Reading a Nanobody Interface, One Substitution at a Time

The target is a YCII-related domain-containing protein from bacteria, and the binder is a nanobody, a single antibody domain that reaches its target mainly through three loops, CDR1, CDR2 and CDR3.

Target sequence: MKKQFVVFYFMKKEPEKIQKVVPSHVEYWKKRNLKKYMGGPFSDRSGGLITFEAENIEGATKIIMNDPFALENLIGNKWIKEWIVEHK

Starting binder sequence: EVQLVESGGGLVQPGGSLRLSCAASDYLFNSYYVGWYRQAPGKGREFVAAIVGEDDTDYADSVKGRFTISRDNSKNTVYLQMNSLRAEDTAVYYCAAVYVYDINFAYWGQGTQVTVSS

A model of the two together, with the target as the first chain:
């Protein structure tokens, strides 16, 4: 049974390193092509929100931890929760 | 706060084996994702293998069949058994531990060097 997960995150203040990693980050999410994926930065670009389907919290964690931003330790505060969607 | 210490790196010939250890300063619950990553000179850090819980494992395609991740909860340690080593496996290997219910509890080790050279 597939579940919906929400990731809410803020980036560390390392703009030069972040800019170098952006192409890999964009390519990673493009290649994954996850079901019910939505994602993008907050308007002030301090961080972003990502939502997608995964089997469980462990699977969702694997997906997030393989993001190049996570691999390069560029994400500051971050949260992942299973989201029970009651209204669409 | 959890501290992670990698060990077991070294110099080895192609075809050889090494076993890396990631020892944690505190108990890593089965709800911790523990992953091994590596970084070769001039390259970005890449995923190698991960374990969540007792036996939920995942491997990069480049290491499948050669590397095995395991954990010993009584020693708060995750192992990476690396067999059939190749020159392209040369890198600094890092472990990371992440609590899946609050991924702000995320910790990285300092790394251990693995060098595969004739």
């Amino acid at each position: 049974m597939k579940k919906q997960f929400v990731v809410f995150y803020f980036m560390k203040k390392e703009p030069e390193k972040i800019q170098k990693v952006v192409p890999s980050h964009v390519e990673y999410w493009k290649k994954r092509n996850l079901k019910k994926y939505m994602g993008g930065p907050f308007s002030d670009r301090s961080g972003g929100l990502i939502t997608f389907e995964a089997e469980n919290i462990e699977g969702a964690t694997k997906i997030i931890m393989n993001d190049p931003f996570a691999l390069e330790n560029l994400i500051g505060n971050k949260w992942i929760k299973e989201w029970i969607v009651e209204h669409k | 706060e959890v501290q992670l210490v990698e060990s077991g790196g070294g110099l080895v010939q192609p075809g050889g084996s090494l076993r890396l250890s990631c020892a944690a300063s505190d108990y890593l619950f089965n709800s911790y994702y523990v992953g091994w990553y590596r970084q070769a000179p001039g390259k970005g850090r890449e995923f190698v293998a991960a374990i969540v819980g007792e036996d939920d494992t995942d491997y990069a395609d480049s290491v499948k069949g050669r590397f095995t991740i395991s954990r010993d909860n009584s020693k708060n340690t995750v192992y990476l058994q690396m067999n059939s080593l190749r020159a392209e496996d040369t890198a600094v290997y890092y472990c990371a531990a992440v609590y899946v219910y609050d991924i702000n509890f995320a910790y990285w080790g300092q790394g251990t060097q693995v060098t595969v050279s004739s």

Nothing here was measured: the structures and the binding outcomes are all computational predictions. Residues are numbered sequentially along each chain, so the nanobody numbers follow no antibody scheme.

The modelled site combines a helical surface of the target with a neighbouring strand. On the helical side, binder Tyr33 (CDR1) lies against target Thr61, Lys62 and Met65, while Val52 (CDR2) meets Glu58 and Asp56 (CDR2) forms a salt bridge with Lys62. From CDR3, Val98 covers Met65, Val100 sits on Ile57 and Thr61, and Tyr101 also reaches Ile57. Further along CDR3, Ile103 and Asn104 meet the strand around Lys78. Binder framework residues Tyr37, Arg45 and Phe47 complete the contact near target Leu71, Glu72 and Asn66.

Each trial modifies the template, meaning the best design so far. A substitution is carried forward only if the design containing it is predicted to bind better.

Trial 1. Problem: Two CDR3 residues change together, Asp102 to Ala and Asn104 to Ser. Asp102 only grazes target Lys78 and Trp79, but Asn104 rests on Asn77 and Lys78, and its side chain hydrogen-bonds to the backbone of Lys78. Does the pair raise, lower or preserve binding to the target? Solution: It lowers predicted binding, and the template stays as it is. The model gives no reliable placement for the new side chains, so there are no new contacts to read. Serine is shorter than asparagine and may not span the same gap, though the two changes can't be separated.

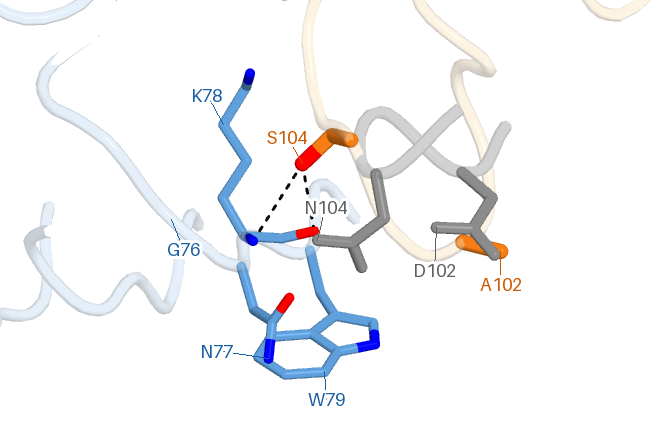
Asp102 to Ala and Asn104 to Ser, with old side chains in gray, new ones in orange and target residues Gly76, Asn77, Lys78 and Trp79 in blue. Dashes in these pictures mark polar contacts in a single prediction; the text counts only contacts that most of the models share.

Trial 2. Problem: Asn104 to Arg is tried alone, at the position that contacts target Asn77 and Lys78. Is binding impaired by the substitution? Solution: Not at all; it's predicted to improve, and Arg104 joins the template. Arg104 now pairs with Lys78 backbone to backbone, and its side chain lies on Trp79. Elsewhere, the side chain of binder Tyr37 gains a hydrogen bond to the backbone of Met65. A likely reason is arginine's length, which gives it more surface to lay against the tryptophan.

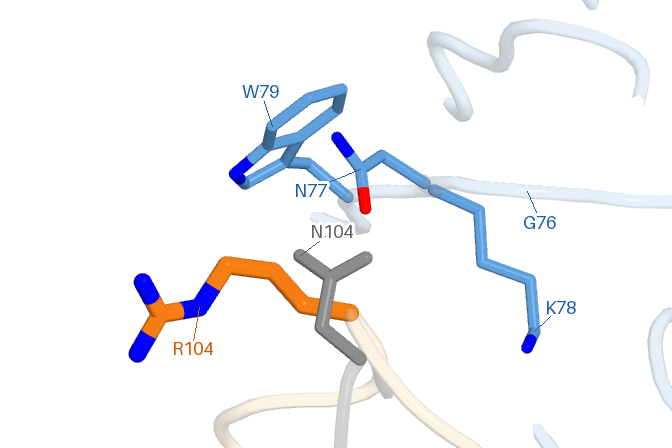
Asn104 to Arg beside target residues Gly76, Asn77, Lys78 and Trp79.

Trial 3. Problem: Ser31 to Asp in CDR1 is combined with Arg104 to Asn in CDR3. Ser31 has no steady contact with the target, whereas Arg104 holds the Lys78 backbone and covers Trp79. Would this pair make the binder better? Solution: Probably not; it looks much worse, and the template is kept. No trustworthy bound arrangement emerges. Losing arginine's reach over Trp79 may contribute, but Asn104 was also present in the starting design, so the new Asp31 could matter too.

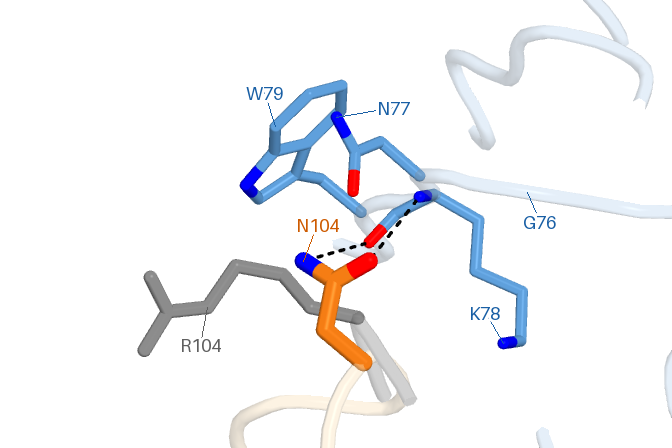
Arg104 to Asn beside target residues Gly76, Asn77, Lys78 and Trp79.

Trial 4. Problem: Two valines are altered, Val52 to Ala in CDR2 and Val98 to Thr in CDR3. Val52 lies against target Glu58, and Val98 against Met65. Does the double substitution affect how the binder binds the target? Solution: It seems to: predicted binding weakens greatly, and neither change is kept. The new contacts can't be read with confidence. Alanine is smaller than valine and threonine is more polar, so a loss of nonpolar contact is a reasonable inference, with no way to divide the blame.

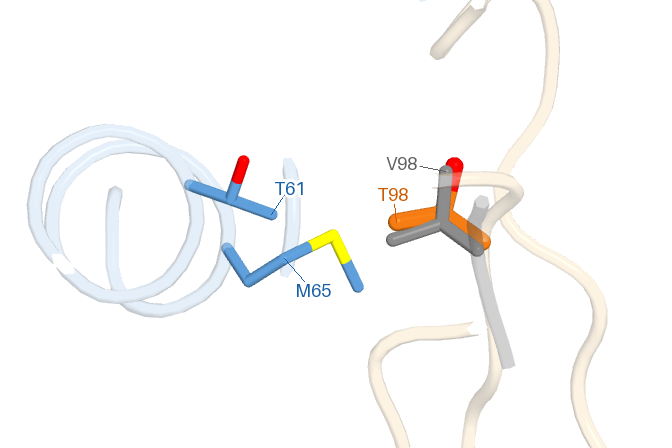
Val98 to Thr beside target residues Thr61 and Met65.

Trial 5. Problem: Asp58 to Asn in CDR2 comes with Val100 to Phe in CDR3. Asp58 touches target Lys62 and forms a salt bridge with it, while Val100 sits on Ile57 and Thr61. What's the verdict on the pair? Solution: Unfavourable, with far weaker predicted binding; the template is unchanged. The model doesn't settle on a dependable interface. Asparagine gives up the negative charge facing Lys62, and phenylalanine may be too bulky for valine's place, but either change could be responsible.

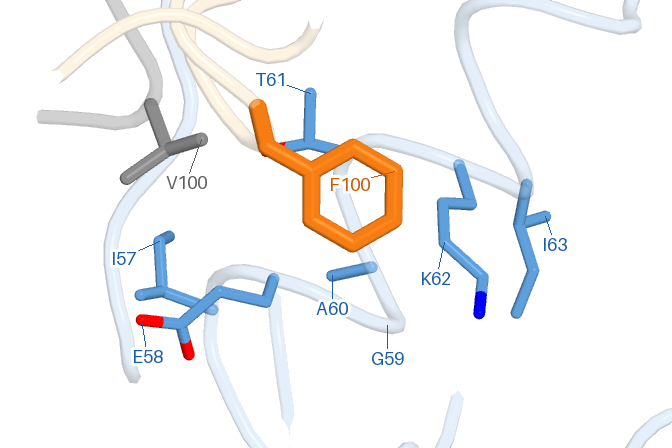
Val100 to Phe, laid onto the earlier design's pose, beside target residues Ile57 through Ile63.

Trial 6. Problem: Phe29 to Ser in CDR1 is paired with Ala106 to Asp in CDR3. Phe29 has no steady contact with the target, and Ala106 merely skims Met65 and Lys78. Does the pair raise, lower or preserve binding? Solution: It raises predicted binding, and both substitutions enter the template. Ser29 still makes no steady contact, but Asp106 rests on Met65 and forms a salt bridge with Lys78. That pairing of opposite charges is the likelier source of the gain, although Ser29 was never tested apart from it.

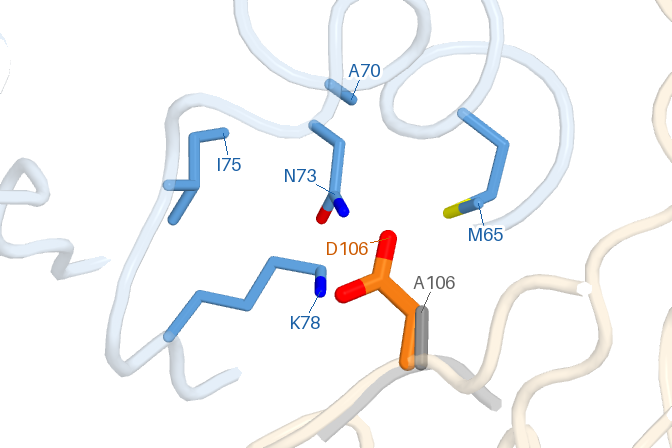
Ala106 to Asp beside target residues Met65, Ala70, Asn73, Ile75 and Lys78.

Trial 7. Problem: Neighbouring CDR3 residues change, Arg104 to Pro and Phe105 to Tyr. Arg104 pairs with the backbone of target Lys78 and covers Trp79; Phe105 just brushes Asn77. Is binding impaired by the pair? Solution: Yes, severely, according to the prediction, and the template stands. The modelled interface is too uncertain to describe. Proline lacks the backbone N–H of other residues, which may disturb the pairing with Lys78, though Tyr105 can't be excluded as a cause.

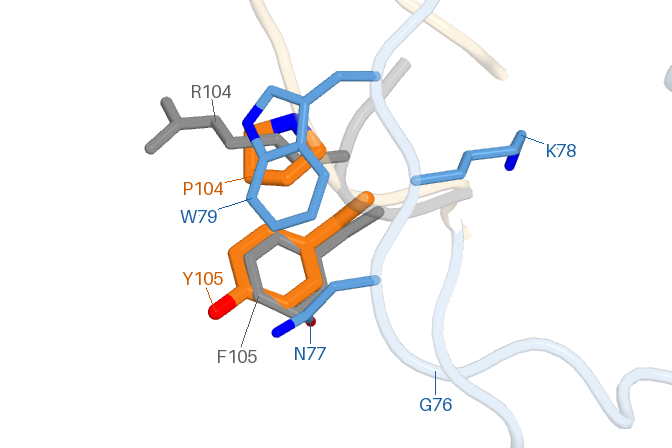
Arg104 to Pro and Phe105 to Tyr beside target residues Gly76, Asn77, Lys78 and Trp79.

Trial 8. Problem: Asp56 to Asn, in CDR2, is a single substitution that removes a negative charge. Asp56 forms a salt bridge with target Lys62. Would the change make the binder better? Solution: Probably not; predicted binding looks about the same, so Asp56 remains. Asn56 replaces the salt bridge with a hydrogen bond to Lys62. A polar partner for the lysine seems to be enough here, with or without a full charge.

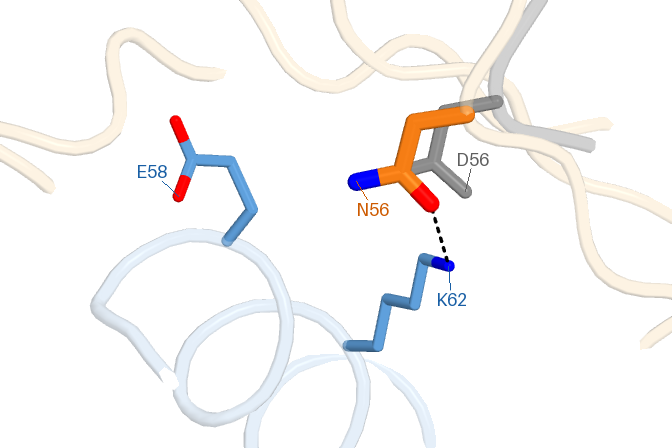
Asp56 to Asn beside target residues Glu58 and Lys62.

Trial 9. Problem: Asp58 to Ser in CDR2 is joined by Phe105 to Val in CDR3. Asp58 touches and salt-bridges target Lys62, and Phe105 has only a marginal contact with Asn77. Does the pair affect how the binder binds? Solution: It seems to: binding is predicted to weaken greatly, and the template is retained. Ser58 is left with a faint contact to Lys62, and Val105 has no steady one. Losing the charge opposite Lys62 fits the decline, but the two changes came together.

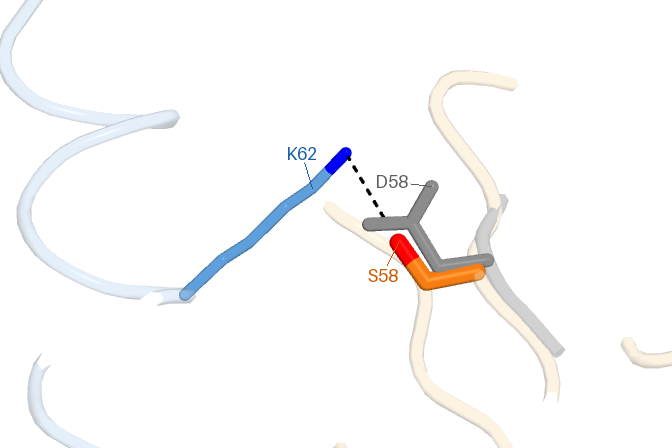
Asp58 to Ser beside target residue Lys62.

Trial 10. Problem: Phe105 to Lys, in CDR3, swaps an aromatic side chain for a charged one. Phe105 sits at the edge of the interface, grazing target Asn77. What's the verdict? Solution: Neutral. Predicted binding is about the same, and Phe105 stays. Lys105 makes no steady contact, and binder Asp58 no longer rests against Lys62 in this model. The steady outcome suggests that an aromatic ring at 105 contributes little.

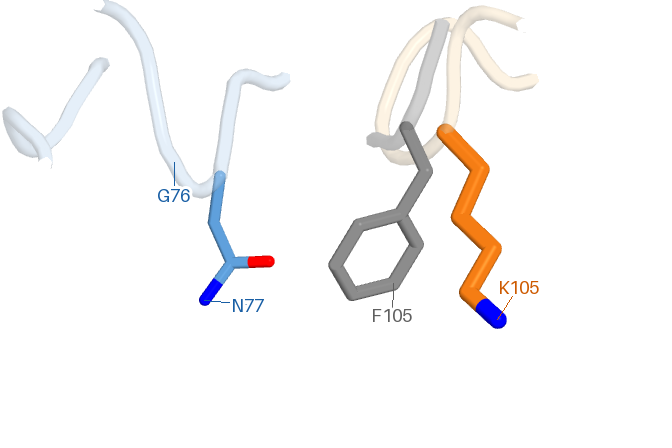
Phe105 to Lys beside target residues Gly76 and Asn77.

Trial 11. Problem: Tyr33 to Phe in CDR1 accompanies Asp58 to Asn in CDR2. Tyr33 lies across target Thr61, Lys62 and Met65, and Asp58 touches and salt-bridges Lys62. Does the pair raise, lower or preserve binding? Solution: It lowers predicted binding by a wide margin, so the template is kept. No firm contacts can be assigned to the variant. Phenylalanine loses tyrosine's hydroxyl and asparagine loses aspartate's charge; both remove polar character near Lys62, and the trial can't say which matters more.

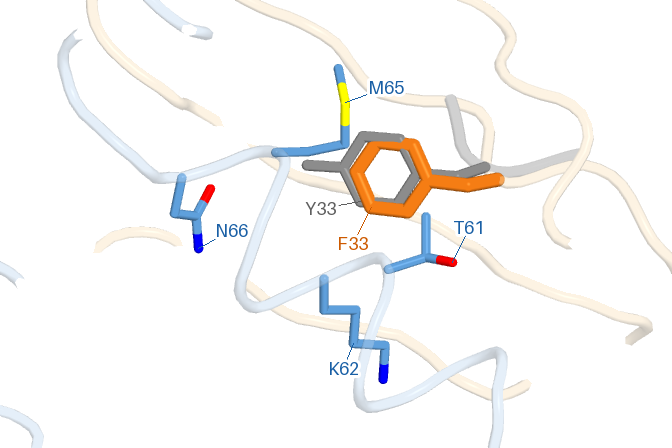
Tyr33 to Phe beside target residues Thr61, Lys62, Met65 and Asn66.

Trial 12. Problem: Phe105 to Tyr and Asp106 to Asn sit side by side in CDR3. Phe105 barely meets target Asn77, while Asp106 rests on Met65 and salt-bridges Lys78. Is binding impaired by the pair? Solution: Yes, it's predicted to be impaired, and neither change is adopted. Tyr105 finds no steady contact, and Asn106 has only a slight one with Lys78. The backbone hydrogen bond from binder Ile103 to Lys78 also disappears. Loss of the charge at 106 is a plausible cause, though not an isolated one.

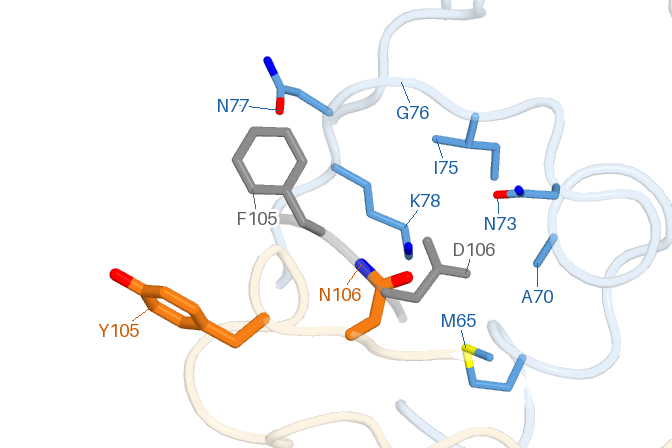
Phe105 to Tyr and Asp106 to Asn beside target residues Met65, Ala70, Asn73, Ile75, Gly76, Asn77 and Lys78.

Trial 13. Problem: Asp106 to Ile, made alone, puts a nonpolar side chain where Asp106 touches target Met65 and salt-bridges Lys78. Would it make the binder better? Solution: Probably not; predicted binding looks worse, and Asp106 is retained. Ile106 still covers Met65 and Lys78, but the salt bridge is gone, as is the backbone pairing between binder Arg104 and Lys78. Nonpolar contact apparently doesn't make up for the missing charge.

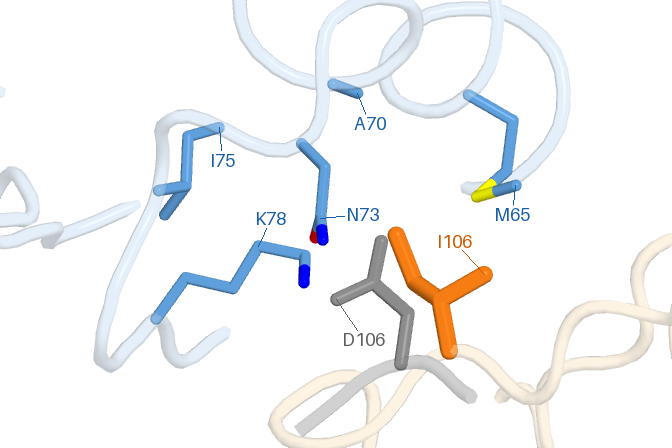
Asp106 to Ile beside target residues Met65, Ala70, Asn73, Ile75 and Lys78.

Trial 14. Problem: Val52 to Ile, in CDR2, adds one carbon to a side chain that, in the current template, lies against target Glu58 and Lys62. Does this affect how the binder binds the target? Solution: It seems to: predicted binding improves, and Ile52 enters the template. The listed contacts are the same two residues, so they don't explain the gain by themselves. A slightly larger nonpolar surface is a modest, plausible reason.

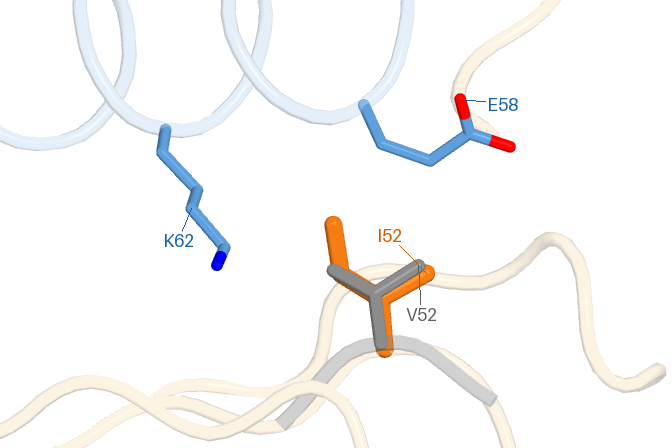
Val52 to Ile beside target residues Glu58 and Lys62.

Trial 15. Problem: Tyr32 to Trp in CDR1 is combined with Val100 to Ile in CDR3. Tyr32 has no steady contact with the target, and Val100 sits on Ile57 and Thr61. What's the verdict? Solution: Favourable: binding is predicted to improve, and both substitutions are carried forward. Trp32 still has no steady contact, while Ile100 keeps Ile57 and Thr61 and adds Glu58. Isoleucine's extra bulk may help, but any contribution from Trp32 remains unknown.

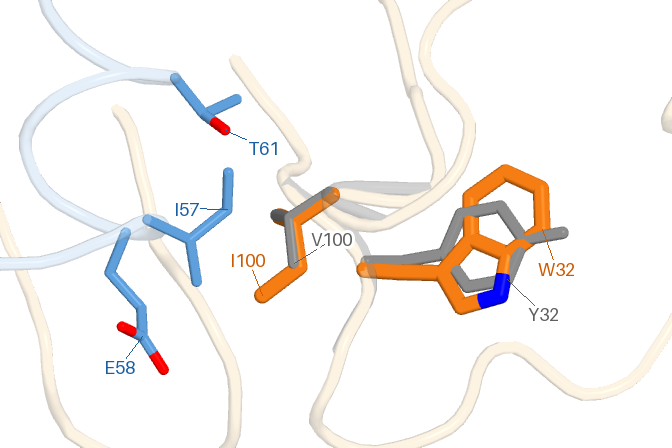
Tyr32 to Trp and Val100 to Ile beside target residues Ile57, Glu58 and Thr61.

Trial 16. Problem: Tyr33 to Gly in CDR1 is made with Ile100 to Tyr in CDR3. Tyr33 spans target Thr61, Lys62 and Met65; Ile100 covers Ile57, Glu58 and Thr61. Does the pair raise, lower or preserve binding? Solution: It lowers predicted binding sharply, and the template is unchanged. The variant's contacts can't be located reliably. Glycine has no side chain to cover the helix, and tyrosine may be too large at 100, so either or both could account for the loss.

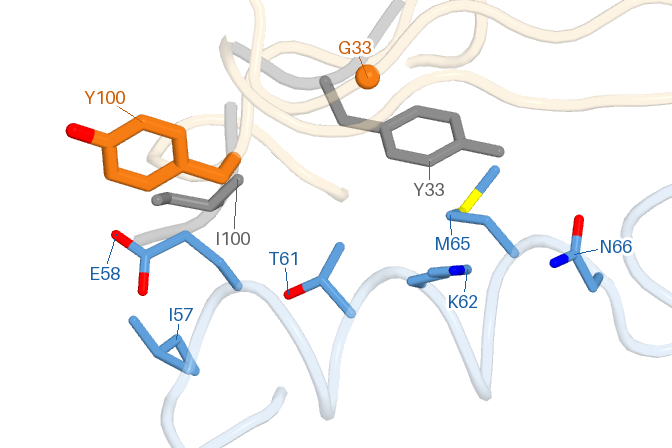
Tyr33 to Gly and Ile100 to Tyr beside target residues Ile57, Glu58, Thr61, Lys62, Met65 and Asn66.

Trial 17. Problem: Asp56 to Asn in CDR2 and Phe105 to Lys in CDR3 are now made together. Asp56 salt-bridges target Lys62, and Phe105 has slight contact with Gly76 and Asn77. Is binding impaired by the pair? Solution: No, it's predicted to be preserved, so the template stays put. Asn56 hydrogen-bonds to Lys62, and Lys105 makes no steady contact. Polarity at 56 again appears sufficient, and position 105 again appears tolerant.

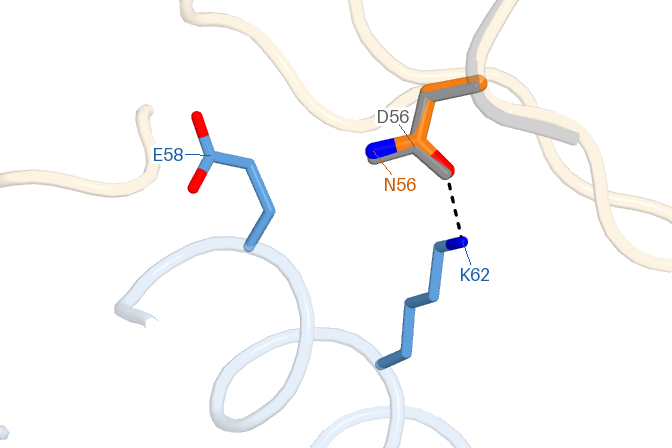
Asp56 to Asn beside target residues Glu58 and Lys62.

Trial 18. Problem: Adjacent CDR2 residues change, Thr57 to Glu and Asp58 to Tyr. Thr57 scarcely reaches target Lys62, while Asp58 rests against it. Would the pair make the binder better? Solution: Probably not; it looks much worse, and the template is retained. The predicted complex is too poorly defined to show what the new residues do. Tyrosine is bulkier than aspartate and lacks its charge, which may suit the space by Lys62 badly; Glu57's effect can't be separated.

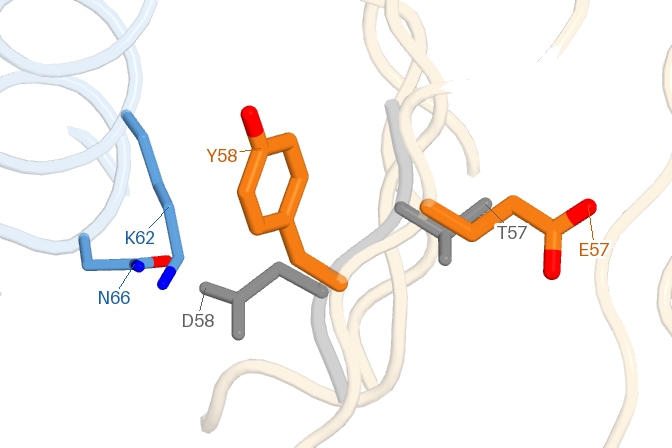
Thr57 to Glu and Asp58 to Tyr beside target residues Lys62 and Asn66.

The overall best is the template after trial 15, carrying Ser29, Trp32, Ile52, Ile100, Arg104 and Asp106. It is predicted to bind far better than the starting design.

Final binder sequence: EVQLVESGGGLVQPGGSLRLSCAASDYLSNSWYVGWYRQAPGKGREFVAAIIGEDDTDYADSVKGRFTISRDNSKNTVYLQMNSLRAEDTAVYYCAAVYIYDIRFDYWGQGTQVTVSS

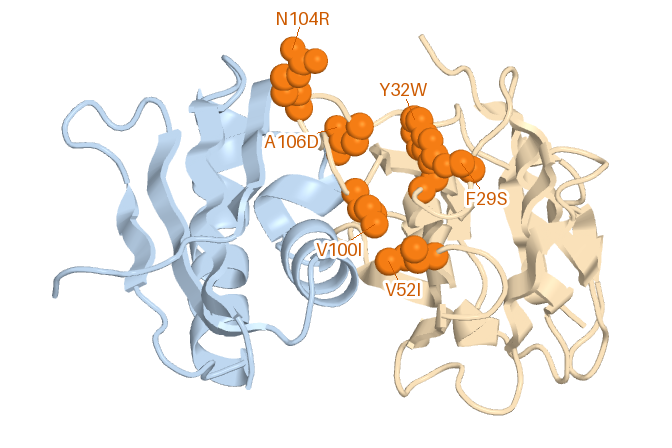
The whole final complex, with the target in pale blue, the binder in pale orange and the side chains that differ from the start as orange spheres.

What does this target want from a binder? The predictions favor compact, branched nonpolar side chains against its helical surface: isoleucine at 52, and probably at 100, where phenylalanine and tyrosine both appeared in much weaker pairs. Valine at 98 and tyrosine at 33 are best kept, though their replacements were never tested alone. Near target Lys62, position 56 needs a polar side chain, charged or not. Aspartate at 58 looks worth keeping, since every pair that replaced it fared far worse, but no trial isolates it. Along the strand, arginine at 104 suits Lys78 and Trp79, and aspartate at 106 suits Lys78 better than isoleucine does, and probably better than asparagine. Position 105 tolerates lysine and seems to offer little to gain. The changes to avoid are those that shrink the nonpolar contacts, crowd position 100 or strip the negative charge from 106.